Engineer: The target is a thioredoxin domain-containing protein from Candidatus Muproteobacteria.

Target sequence: MAIITRNTVLAAAALAALAGGYFLSRLLLAPPTPAPPVAPAELALPDLEGETHRIADWRGKVVLVNFWATWCGPCREEIPMLMALQKRFASRGLQVLGLAVDSKENVLAFRDKLGINYPLLIGGDGVLKIMAHYGNSMGSLPYTVILGPDGEASRRHLGALTRKQAENLIKPQLLRLSSP

Starting minibinder: RRLIIIKMLKQQQQQQMQKMNRLEQQKQRIQKKPNPSPRDVRRARRLVRQIMQYYQKYEQLEKQIKKLR

Analyst: All structures and binding outcomes here are computed, not measured.

Engineer: Round 1 makes R49Q, M52E and Q56H in the binder's second helix. R49 forms a salt bridge with target D125, M52 rests against target W71, V101 and D102, and Q56 grazes target S103, E105 and N106. Is this a better binder?

Analyst: No, it is predicted to be far poorer, with no reliable placement on the target. Losing the salt bridge and putting a carboxylate beside D102 could both hurt, though the mutations aren't separated. The start remains the working design.

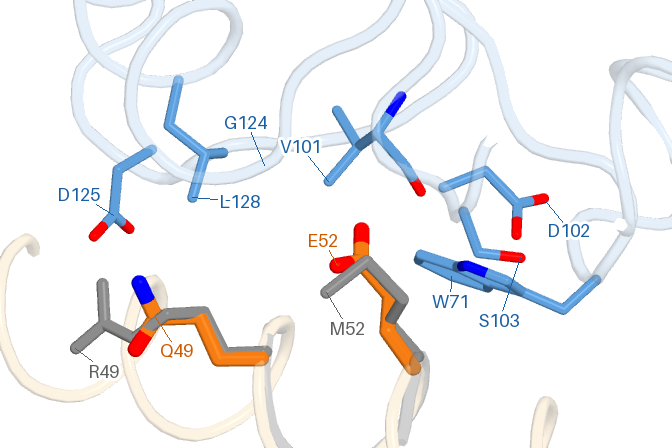
M52E and R49Q laid onto the earlier pose near target W71, D102 and D125, with old side chains gray, new ones orange and target residues blue. Throughout, dashed lines are the polar contacts of just the one model drawn; some don't hold up in repeat predictions, and the text doesn't count them.

Engineer: Round 2 tries R45V and Y55N. Binder R45 only brushes target L128, S137 and M138, while Y55 lies against target T70 and W71. Is binding weaker?

Analyst: Yes, weaker in the prediction, so neither is kept. The pose is uncertain, leaving no contacts to show which smaller side chain matters.

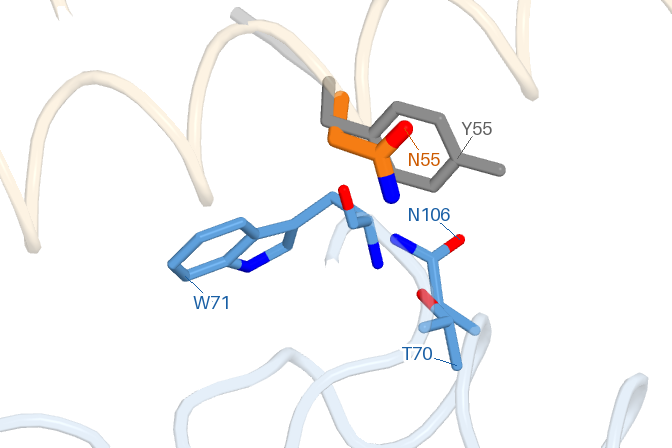
Y55N laid onto the earlier pose near target T70 and W71.

Engineer: Round 3 combines K27H, R45I and E59W. Binder K27, in the first helix, has no lasting contact, R45 has its light ones, and E59 skims target N106. Better, worse or a tie?

Analyst: Better, as computed, and all three enter the working design. H27 hydrogen-bonds to the target's M138 backbone and touches S140, while binder Q31 loses its hold on M138. I45 settles against target L128 and M138, and W59 still only skims N106. Isoleucine plausibly suits that greasy patch, but the credit is shared.

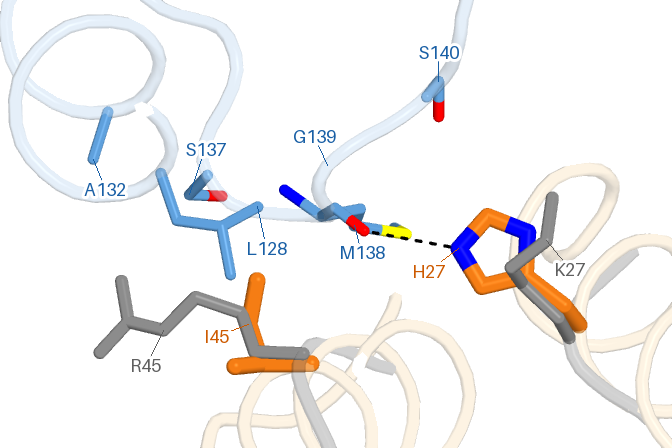
R45I and K27H with target L128, M138 and S140.

Engineer: Round 4 makes I45R and Y55T. Binder I45 sits on target L128 and M138, and Y55 on T70 and W71. Does that impair binding?

Analyst: Yes, predicted binding is badly impaired, and the variant is dropped. It has no dependable pose. Disturbing two nonpolar contacts at once may be the cause.

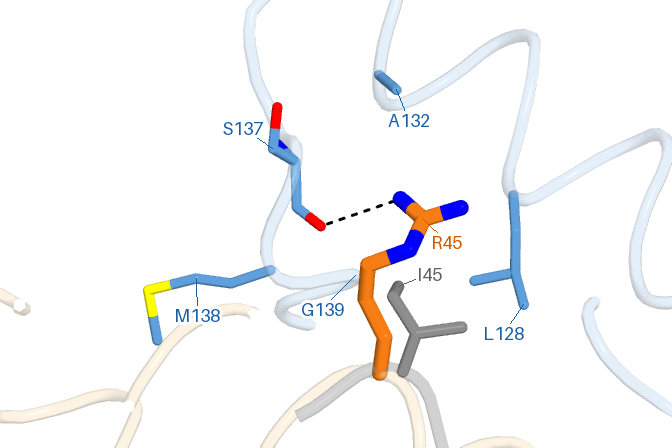
I45R with target L128, S137 and M138.

Engineer: Round 5 pairs E24Q with Y55N. Binder E24 is just within reach of target W71, and Y55 still covers T70 and W71. Tighter or looser?

Analyst: Tighter in the model, so both are carried forward. N55 hydrogen-bonds to target T70 and stays against W71. Q24 remains marginal, and binder V48 loses contact with target G139. The new hydrogen bond may help, but Y55N also appears in losing round 2, so its value may depend on the surrounding residues.

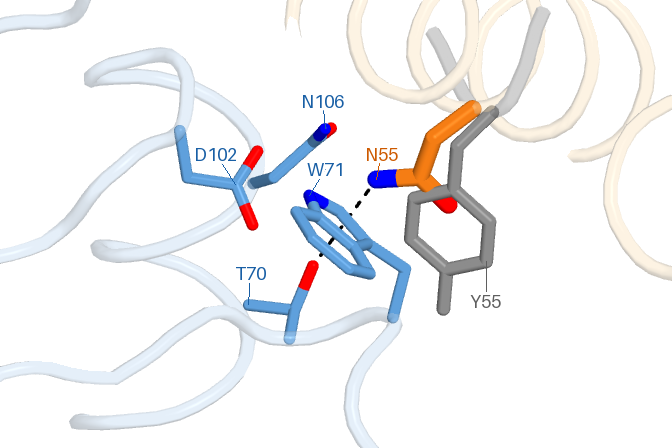
Y55N with target T70, W71 and D102.

Engineer: Round 6 tries I30M and I45R. Binder I30 touches target M138, and I45 touches both L128 and M138. Does this beat the working design?

Analyst: No, it is expected to bind less well. M30 keeps M138, but R45 holds only L128. Binder V41 also slips off M138 and H27 off S140, although Q24 gains a hydrogen bond to the target's W71 backbone. Both returns to arginine lose, suggesting that the patch prefers a nonpolar residue, though neither is tested alone.

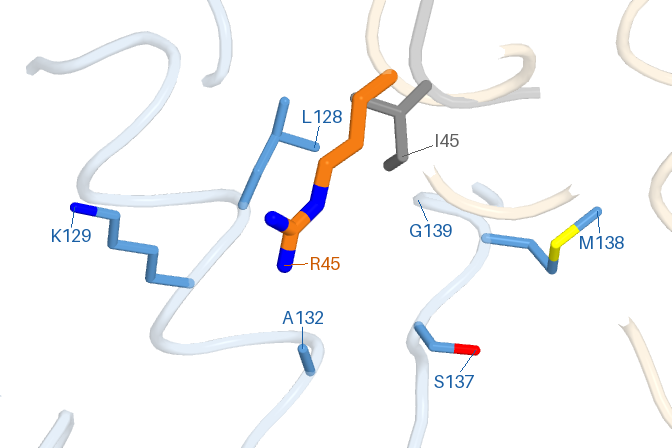
I45R with target L128, K129 and M138.

Engineer: Round 7 brings V41N and N55T. Binder V41 leans on target S137 and M138, while N55 bonds to T70 and touches W71. Does binding weaken?

Analyst: Yes, the predicted loss is large, and both are discarded. N41 hydrogen-bonds to S137 and still meets M138, and Q24 again bonds to W71. T55 keeps W71 but loses the T70 bond. That loss, or a polar amide beside methionine, may outweigh the new bonds.

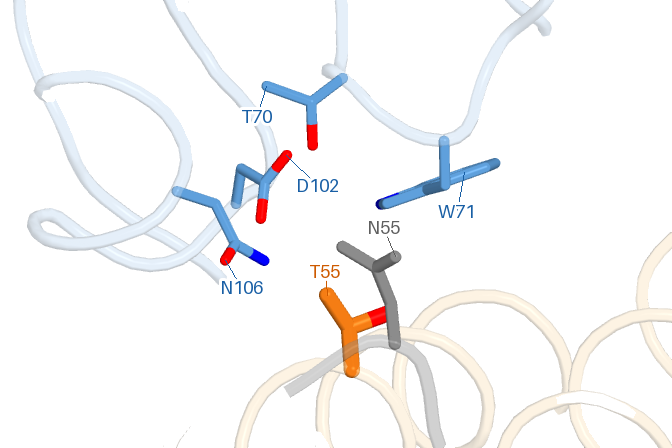
N55T with target T70 and W71.

Engineer: Round 8 makes I51F and N55A. Both binder residues contact target W71, and N55 has its bond to T70. How would you tag this variant?

Analyst: Much worse, by prediction, so the working design stands. F51 and A55 both touch W71, but alanine's side chain cannot hydrogen-bond. Losing T70 is a plausible cost shared with round 7, and the bulkier phenylalanine may also fit poorly.

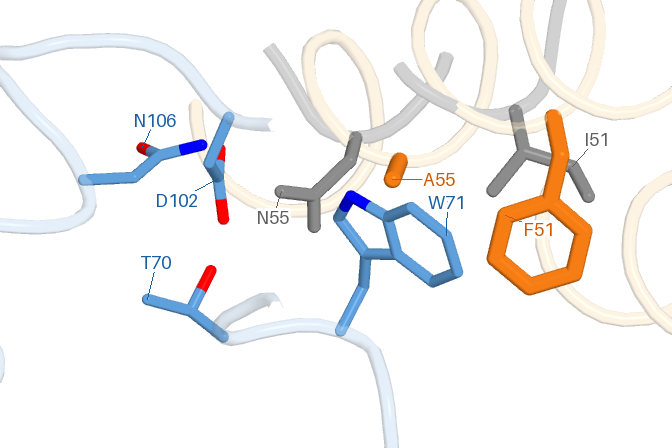
N55A and I51F with target T70 and W71.

Engineer: Round 9 tries M20H and V41A. Binder M20 grazes target W71, and V41 sits against S137 and M138. Does binding suffer?

Analyst: Yes, it suffers in the model, and neither stays. H20 is still peripheral, while A41 hardly reaches S137 or M138. Binder H27 loses S140, and Q24 gains its W71 bond. Alanine is probably too small to fill valine's place.

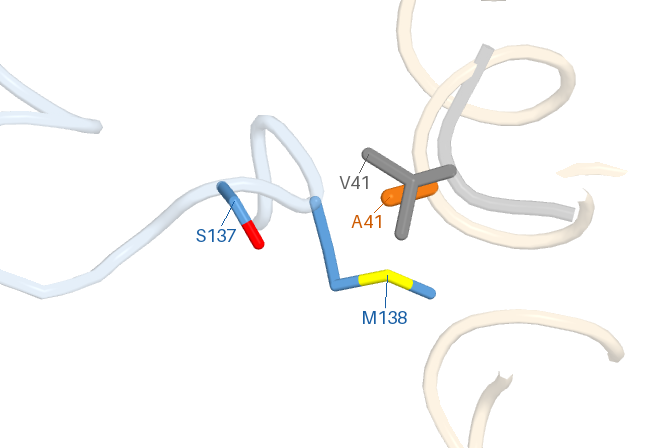
V41A with target S137 and M138.

Engineer: Round 10 combines A44F, R49M and I51G. Binder A44 nestles against target M138, R49 pairs with D125, and I51 contacts W71. Is the grip tighter or looser?

Analyst: Far looser, as predicted, with no trustworthy pose, so all are dropped. Phenylalanine could crowd M138, methionine cannot form the salt bridge, and glycine removes packing and tends to destabilize helices. Any of these could contribute.

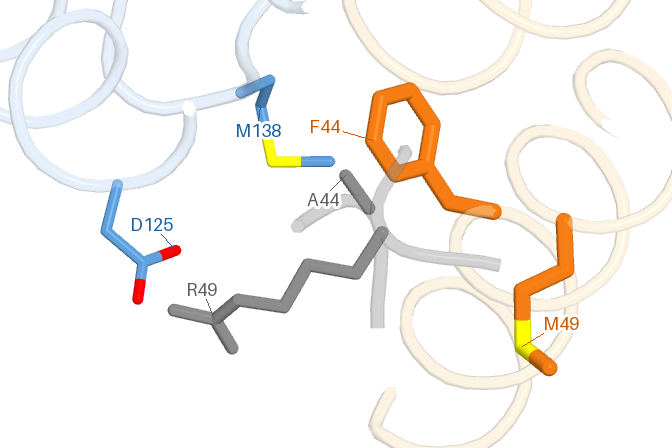
A44F and R49M with target D125 and M138.

Engineer: Round 11 makes L9Y and H27Q. Binder L9 has no stable contact, while H27 bonds to the target's M138 backbone and touches S140. Is this the better binder?

Analyst: No, it is computed to be poorer and is set aside. Y9 makes no stable contact either, and Q27 merely brushes target M138 and G139. Q24's bond to W71 reappears. The likeliest cost is losing histidine's hydrogen bond and ring contact.

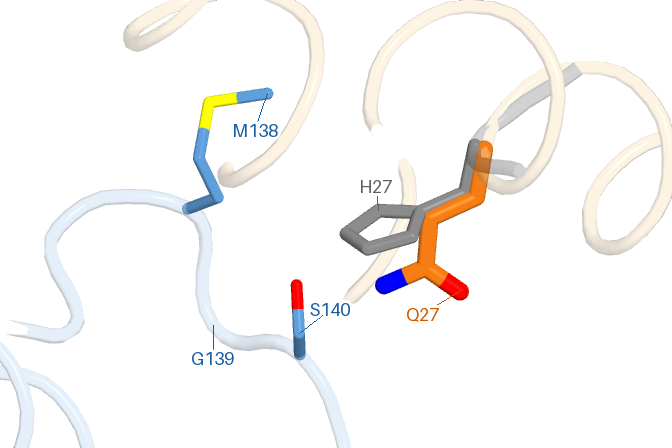
H27Q with target M138, G139 and S140.

Engineer: Round 12 tries I45M and K63H. Binder I45 lies on target L128 and M138, and K63 forms a salt bridge with target E105. Would binding be weaker?

Analyst: Yes, weaker by prediction, so the working design holds. M45 retains both contacts, but H63 loses the bridge. Elsewhere, binder Q24 and N55 gain hydrogen bonds to target W71 and D102, and V48 regains G139. The lost charge pair or methionine's flexibility may outweigh these gains.

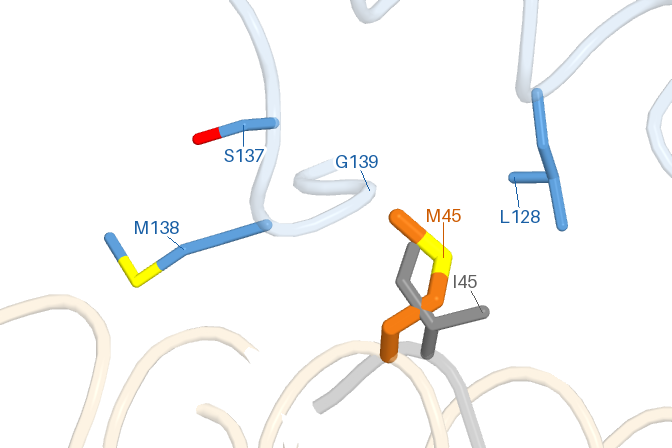
I45M with target L128 and M138.

Engineer: Round 13 pairs Q31V with Q56D. Binder Q31 touches and hydrogen-bonds to target S140, while Q56 skirts S103 and N106. Which tag: better, worse or tie?

Analyst: Better in the prediction, and both join the working design. V31 now rests on target M138, and D56 hydrogen-bonds to N106. The added nonpolar contact and new bond seem to outweigh losing both positions 27 and 31 from S140 and placing D56 near the like-charged target D102.

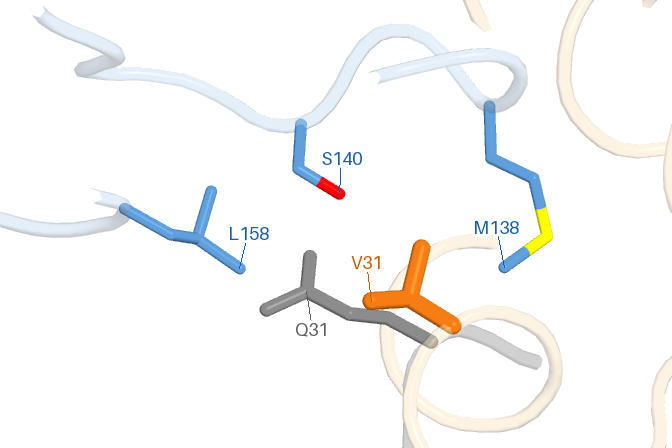
Q31V with target M138, S140 and L158.

Engineer: Round 14 makes P36L, A44P and R49W. Binder P36, in the loop between helices, and A44 both touch target M138, while R49 bridges to D125. Is binding impaired?

Analyst: Yes, modelled binding is impaired, and none is kept. L36 and P44 still meet M138, and W49 lies across target G124, D125 and L128. Binder H27 regains S140, but M52 leaves W71. The missing salt bridge or a proline straining the helix could explain it.

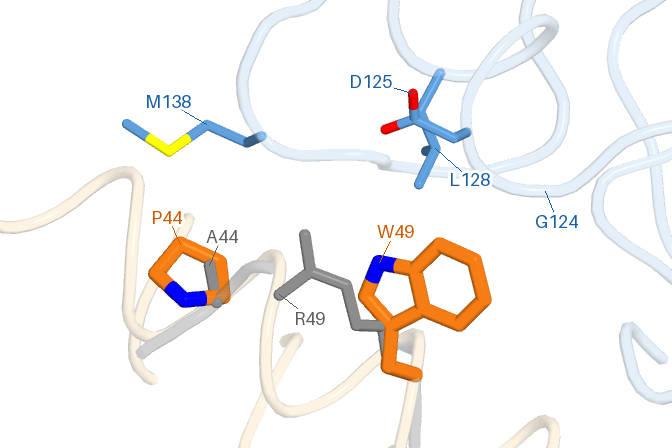
R49W and A44P with target G124, D125, L128 and M138, the old binder laid onto the new pose.

Engineer: Round 15 tries R49K and D56S. Binder R49 pairs with target D125, and D56 bonds to N106 while sitting near D102. Tighter or looser?

Analyst: Looser, the model predicts, so both are dropped. K49 preserves the salt bridge, but S56 makes no lasting contact. Losing the N106 bond may cost more than relieving the repulsion saves, or lysine may substitute imperfectly for arginine.

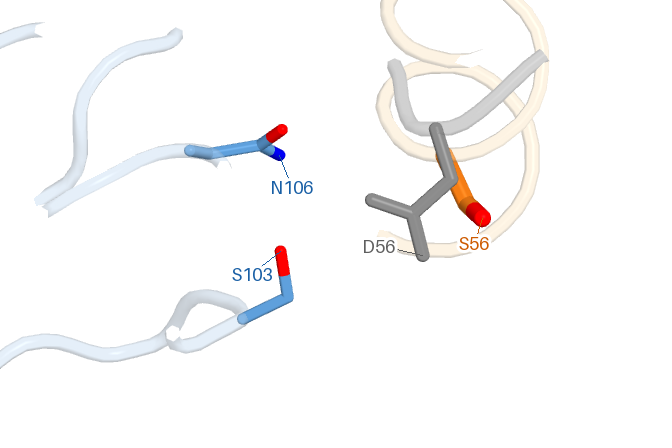
D56S with target S103 and N106.

Engineer: Which design is best overall?

Analyst: The one from round 13, carrying E24Q, K27H, Q31V, R45I, Y55N, Q56D and E59W. It is predicted to bind far better than the start, with a confidently modelled interface.

Final sequence: RRLIIIKMLKQQQQQQMQKMNRLQQQHQRIVKKPNPSPRDVRRAIRLVRQIMQYNDKYWQLEKQIKKLR

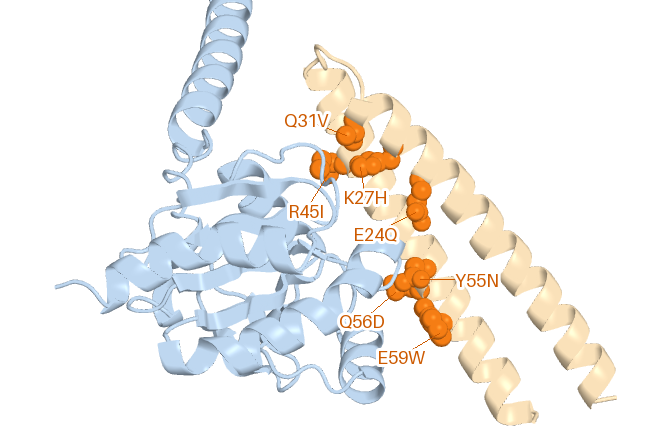
The whole final complex, with the target pale blue, the binder pale orange and side chains that differ from the start as orange spheres.

Engineer: What does this target want from a binder?

Analyst: The predictions favor two nonpolar patches. Binder V31, P36, V41, A44 and I45 surround target M138 with compact side chains, and I45 also reaches L128. Binder V48, I51 and M52 cover target W71 with aliphatic ones.

Around these, they favor well-placed polar partners: binder H27 for the target's M138 backbone, R49 for D125, N55 for T70 and D56 for N106, which W59 also touches.

They disfavor shrinking position 41 or making it polar, arginine at 45, acid at 52, removing the positive charge at 49, and glycine or proline within the second helix. New hydrogen bonds alone don't ensure a predicted gain. Since every round changes several residues, these preferences are inferences about combinations.